# Fitting a nanobody to the helices and loops of an archaeal phosphoesterase

A surface of charged side chains and exposed backbone is already well served by water, so a binder must make up for the hydrogen bonds it displaces. That was the chemical problem at this site on an archaeal phosphoesterase. All structures and outcomes here came from computed predictions, not from measurements of binding.

Target sequence: MVYLIGLIADSHDNLEAIGRAVDYLNRESVDLVIHAGDLISPFTAPEFGKLEMKFEAIFGNNDGERDGLRKAYSHLTELSDFKSLRFDDLRIAVIHGHEPEILECVVGSGRYDLVVTGHTHKRKFSDSGTVTVNPGELCGYLSGERTLALLDTDSMKCEFVSL

Starting nanobody: QVQLQESGGGLVQAGGSLRLSCAASGNTSSINTVGWYRQAPGKEREFVAAIWKGGSTRYADSVKGRFTISRDNAKNTVYLQMNSLKPEDTAVYYCASNAGQYWGQGTQVTVSS

Predicted structure:
Amino acid sequence: MVYLIGLIADSHDNLEAIGRAVDYLNRESVDLVIHAGDLISPFTAPEFGKLEMKFEAIFGNNDGERDGLRKAYSHLTELSDFKSLRFDDLRIAVIHGHEPEILECVVGSGRYDLVVTGHTHKRKFSDSGTVTVNPGELCGYLSGERTLALLDTDSMKCEFVSL
Amino acid sequence: QVQLQESGGGLVQAGGSLRLSCAASGNTSSINTVGWYRQAPGKEREFVAAIWKGGSTRYADSVKGRFTISRDNAKNTVYLQMNSLKPEDTAVYYCASNAGQYWGQGTQVTVSS
């Protein structure tokens, strides 16, 4: 089976950008959405609650309202600092990347087919035997572009989308 | 505007079963996720289960294997089938949409030993 995974990060309370991403991901009928951190405030949860498919997320370094976020997001996902997931036999790590040496260890571990990261607000795709994707920033505040990535699980290629 | 109405609560003996319903009305096209929460006396409200429009589900560890969430999109209704009920499942059960955008009024479930 061929699946499509939506990758987002660094939404930083930008409700308009979140809404546009949700609409886009729903229209594309992606099979899973992964958020690699920096949600920021609990009030963002209802906007992600409009996703039609399963949602996985982690904390980023700017996610300080941990208890509030856990409560608000409990409907959607269990938030943690790191996630190890299985999806269609893919081994997926989700790590924000604000500790670069830890990110490097995860990528080099041989345990994952895909590593999803954020933090830098810059789109990145690399394949060193492990595919690593940073979807860029959804918020658009630093780069001026609101981006997400679509990953095709068969080809392991991604398309970056500006919103 | 969305209204959510729970039904199906009641009194049941331990080991028994109940089926809760969450019927949605109003602008139901805006509902993409529906979840169940519960609140026992003196405790904080806790997550129980959720279902996405696409059919994916999520369960709290305390209910996995005993509860099943399902969705009938044609009826705009989400169900919680609760089997092998325990006294610790006693609570007011609430449904909510889109991670808390809209809430129902709650339905009481009481499990007697």

Numbering ran sequentially along each chain and followed no antibody scheme. In the starting model, the binder's CDR1 lay against target G49, K50 and E52, while CDR2 followed target E52 to K54 and reached S74 to E78. CDR3 met the helical residues around target A45 and K50. All three loops, along with the framework, contacted target H75.

## The binder surface around target H75 and E52

The first step, V to K at position 34 in CDR1, was predicted to weaken binding. Valine had only grazed target H75, whereas the lysine hydrogen-bonded to it through its own backbone. That gain did not explain the result. This side chain usually points into a nanobody's core, where a long, charged replacement may have fitted poorly.

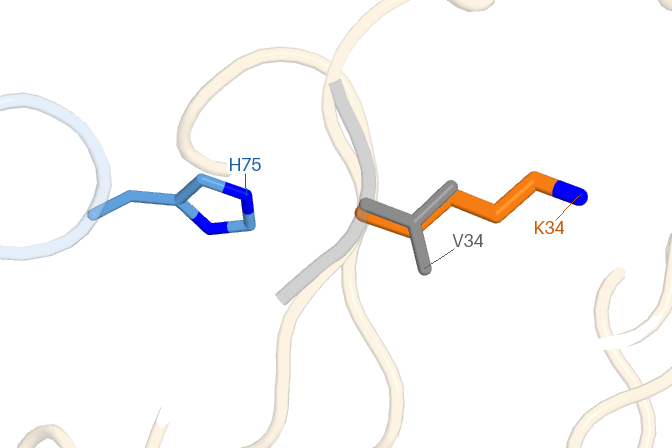
V to K at binder position 34 beside target H75, with the old side chain gray, the new one orange and the target blue. Throughout, dashed lines are the polar contacts of just the one model drawn; a bond that most other predictions lack is treated as absent in the text.

Changing A to M at position 96 in CDR3 also weakened predicted binding. Methionine packed against target H75, which alanine had scarcely reached, and contacts appeared elsewhere with target S74 and P46. However, binder T33 lost its hydrogen bonds to target G49 and H75, and binder Y37 lost its bond to the H75 side chain. The added bulk seemed to disturb a useful polar network.

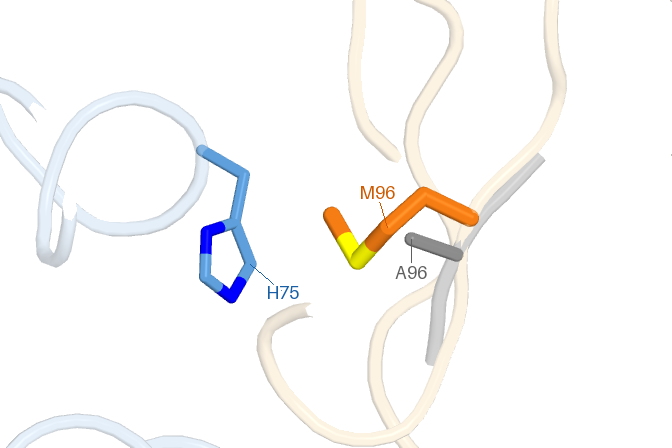
A to M at binder position 96, with target H75.

With K to L at position 53 in CDR2, binding was expected to weaken. Leucine still rested against target E52 but could not form lysine's salt bridge, suggesting that the charge mattered beyond simple contact.

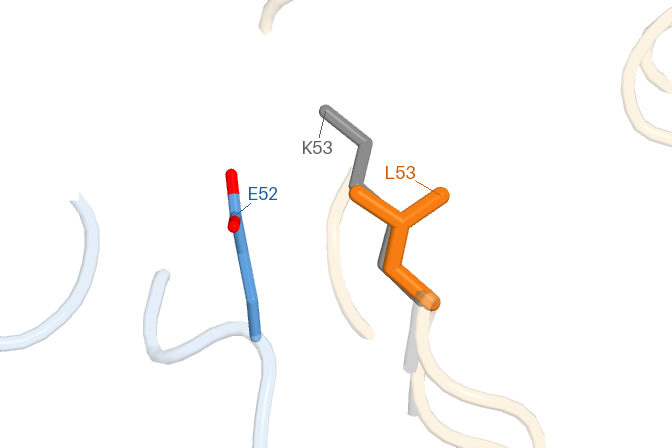
K to L at binder position 53, with target E52.

The mutation V to L at position 34 was predicted to weaken binding greatly. Both residues merely brushed target H75, and binder N32 gained packing against target L51, so the contacts offered no explanation. Taken with the lysine result, this suggested that valine's shape helped support CDR1.

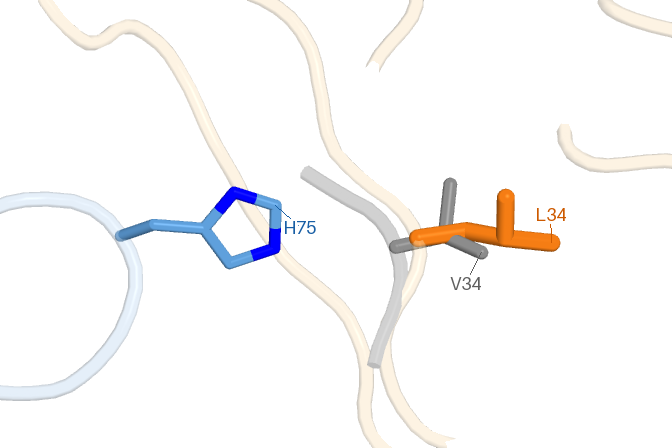
V to L at binder position 34, with target H75.

## CDR1 and CDR2 along the target backbone

Exchanging R for Y at position 58 in CDR2 sharply weakened modelled binding. Arginine had hydrogen-bonded to the backbone of target S74 and lain against T77 and E78. The variant could not be placed reliably, leaving its contacts unknown. A rigid ring may have been unable to follow arginine's path.

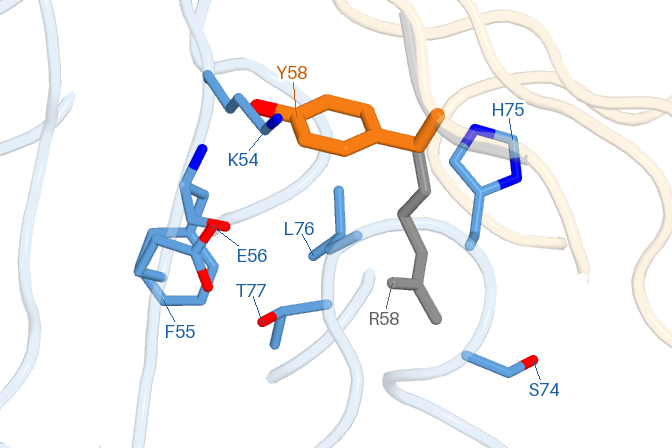
R to Y at binder position 58, overlaid on the earlier pose near target K54 to E56 and S74 to T77.

For N to V at position 32 in CDR1, the prediction was much weaker binding. Valine kept the packing against target K50 and E52 but lost asparagine's hydrogen bond to the K50 backbone, and binder R58 no longer packed against target E78. A branched, nonpolar group may have sat awkwardly against this polar stretch.

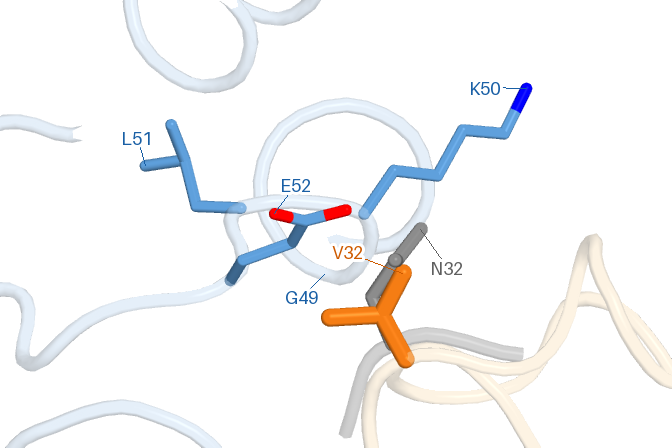
N to V at binder position 32, with target G49 to E52.

The step from R to N at position 58 was predicted to weaken binding severely. No dependable pose emerged for this variant. Asparagine can donate hydrogen bonds, but it was probably too short to span target S74, T77 and E78 as arginine had. The starting sequence remained the best design so far.

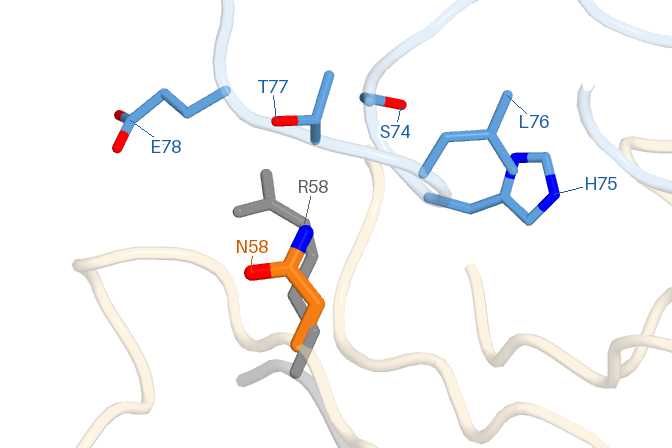
R to N at binder position 58, with target S74 to E78.

Changing G to R at position 54 in CDR2 was predicted to strengthen binding greatly. Glycine had offered only a backbone-to-backbone hydrogen bond with target E52. Arginine preserved it, added a salt bridge to E52, packed against target S29, E52 and M53, and hydrogen-bonded to S29 and the backbone of N26. Binder T33 also gained a main-chain bond with target G49. The long, positive side chain apparently extended the interface without sacrificing existing contacts. This became the best design so far and the basis for the following steps.

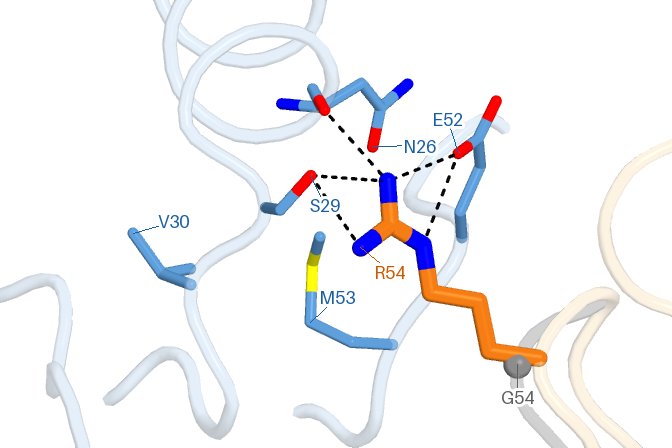
G to R at binder position 54, with target N26, S29, V30, E52 and M53.

## CDR3 and CDR1 against the target helices

A large weakening of binding was computed for N to V at position 98 in CDR3. Asparagine had packed against target G49 and K50, whereas valine only skimmed H75. Binder T33 lost its hydrogen bonds to target G49 and H75. Its new packing against H75, and new contacts between binder Y37 and target S74, apparently did not compensate.

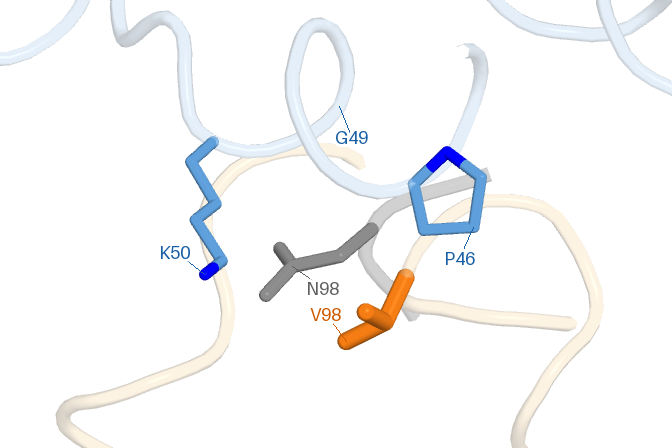
N to V at binder position 98, with target P46, G49 and K50.

Next door, A to K at position 99 was expected to weaken binding substantially. Alanine's methyl group had nestled among target A45, H75 and L76, and the lysine variant yielded no trustworthy placement. That small space probably could not accommodate a long, charged chain.

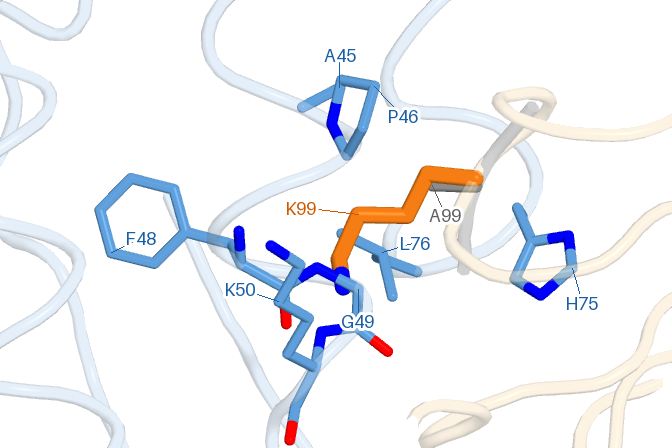
A to K at binder position 99, overlaid on the earlier pose near target A45, P46, G49, H75 and L76.

Predicted binding also weakened steeply with A to P at position 99. Proline packed against target K50 in place of A45, H75 and L76. Although binder N98 gained a hydrogen bond to target H75, binder T33 lost its bonds to G49 and H75. Proline's ring may have reshaped the loop, so this position seemed to need both alanine's size and its backbone geometry.

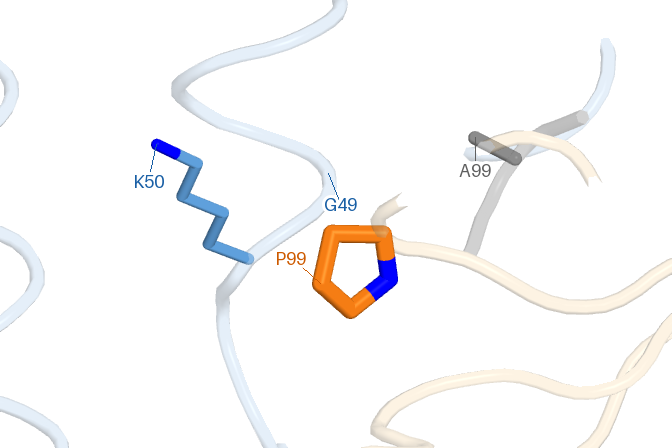
A to P at binder position 99 near target G49 and K50, with the old binder overlaid on the new pose.

In CDR1, G to Q at position 35 was predicted to weaken binding markedly. Glycine's backbone had hydrogen-bonded to target H75. Glutamine instead packed against that histidine and bonded to its backbone, while binder T33 again lost its hydrogen bonds to target G49 and H75. The absence of a side chain had probably allowed a close approach.

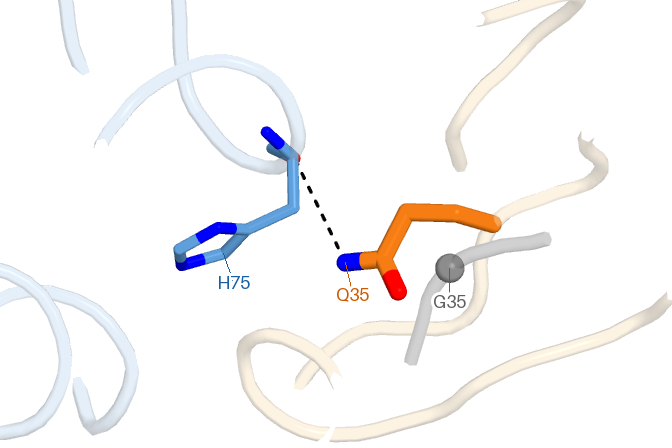
G to Q at binder position 35, with target H75.

## The target segments G49 to E52 and S74 to E78

The mutation R to Y at position 58, now made alongside binder R54, greatly weakened predicted binding. This time a pose was available: tyrosine kept the packing against target L76 and T77 and hydrogen-bonded to the E78 backbone. Arginine's bond to the S74 backbone and its packing against E78 were gone. Its combination of reach and positive charge may have been what both tyrosine and asparagine lacked.

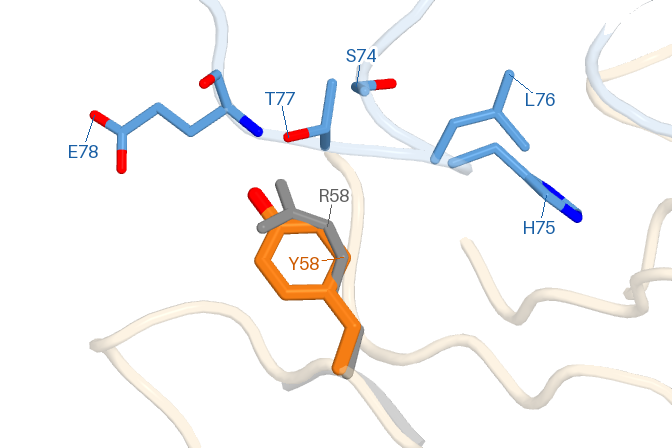
R to Y at binder position 58, with target S74 to E78.

With N to G at position 32, binding was predicted to strengthen. Asparagine had packed against target K50 and bonded to its backbone, whereas glycine made only glancing contact with G49 to E52. The contacts alone did not explain the gain. Valine had lost the same bond with the opposite outcome, though in an earlier design, so backbone freedom or relief of crowding may have mattered more than the bond. The variant carrying G32 and R54 became the best design so far.

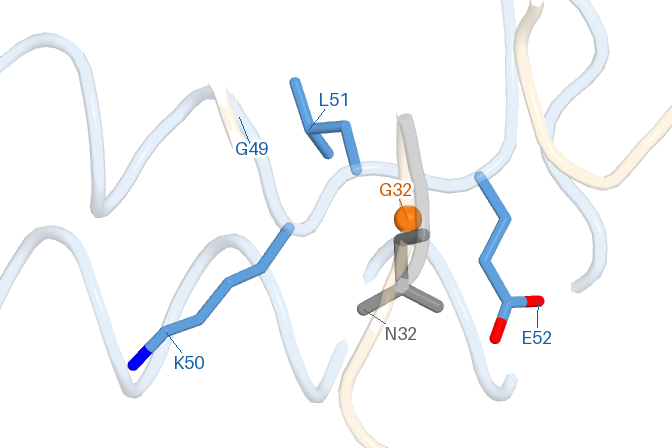
N to G at binder position 32, with target G49 to E52.

Changing K to R at position 53 left predicted binding essentially unchanged. Arginine reproduced lysine's packing and salt bridge with target E52. Set beside the leucine result, this suggested that either positive side chain could serve. Lysine was retained.

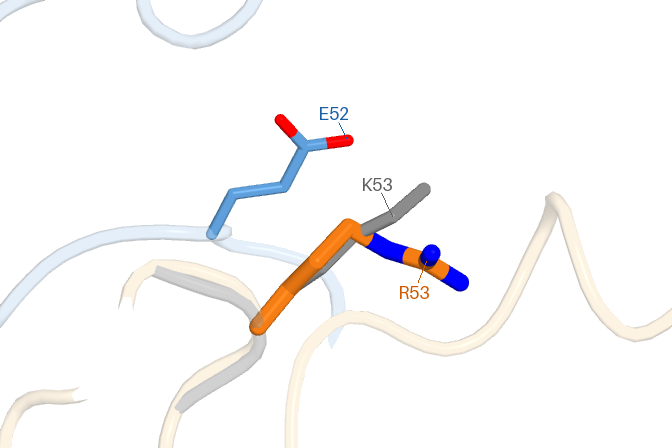
K to R at binder position 53, with target E52.

Much weaker binding was predicted for T to D at position 33 in CDR1. Aspartate kept the main-chain bond with target G49 and a bond to H75, but lost threonine's side-chain bond to the G49 backbone. A likely reason was that a carboxylate, unlike a hydroxyl, cannot donate a hydrogen bond. Binder Y37 and Q101 gained contacts, but the losses elsewhere included the salt bridge from binder E44 to target K71.

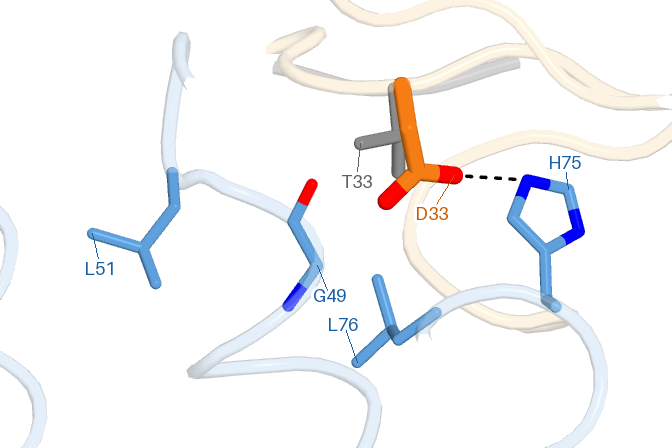
T to D at binder position 33, with target G49, L51, H75 and L76.

The step from A to Y at position 50 in CDR2 was predicted to weaken binding sharply. Alanine had packed against target H75, and tyrosine reached L76 as well. However, hydrogen bonds disappeared between binder T33 and target H75, and between binder R58 and the target T77 backbone. Bulk near the histidine again appeared to displace polar contacts.

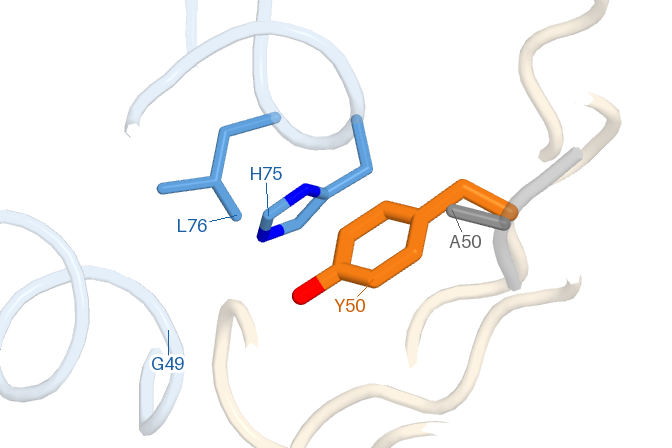
A to Y at binder position 50, with target G49, H75 and L76.

## The interface as a whole

The best design overall carried N to G at position 32 and G to R at position 54. Its interface was modelled with confidence, and it was predicted to bind much more strongly than the starting nanobody.

Final sequence: QVQLQESGGGLVQAGGSLRLSCAASGNTSSIGTVGWYRQAPGKEREFVAAIWKRGSTRYADSVKGRFTISRDNAKNTVYLQMNSLKPEDTAVYYCASNAGQYWGQGTQVTVSS

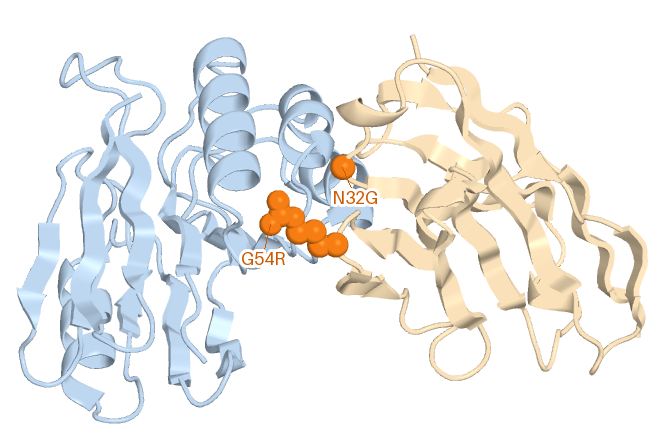
The final complex, with the target pale blue, the binder pale orange and side chains that differ from the start as orange spheres.

Around target E52, the predictions favored long, positive binder side chains: lysine or arginine at 53, and arginine at 54, which also reached target N26 and S29. They favored arginine at binder position 58 along target S74 to E78, and glycine at 32. Binder W52, Y37, F47 and E44 supplied aromatic packing and a salt bridge, although no mutation tested them.

Around target G49 and H75, the predictions favored a close fit, with the binder offering threonine's hydroxyl at 33, valine at 34, asparagine at 98, glycine at 35, and alanine at 50, 96 and 99. They disfavored valine at 32, a negative charge at 33, proline at 99 and, most consistently, added bulk near target H75, where new packing repeatedly came with the loss of hydrogen bonds from binder T33.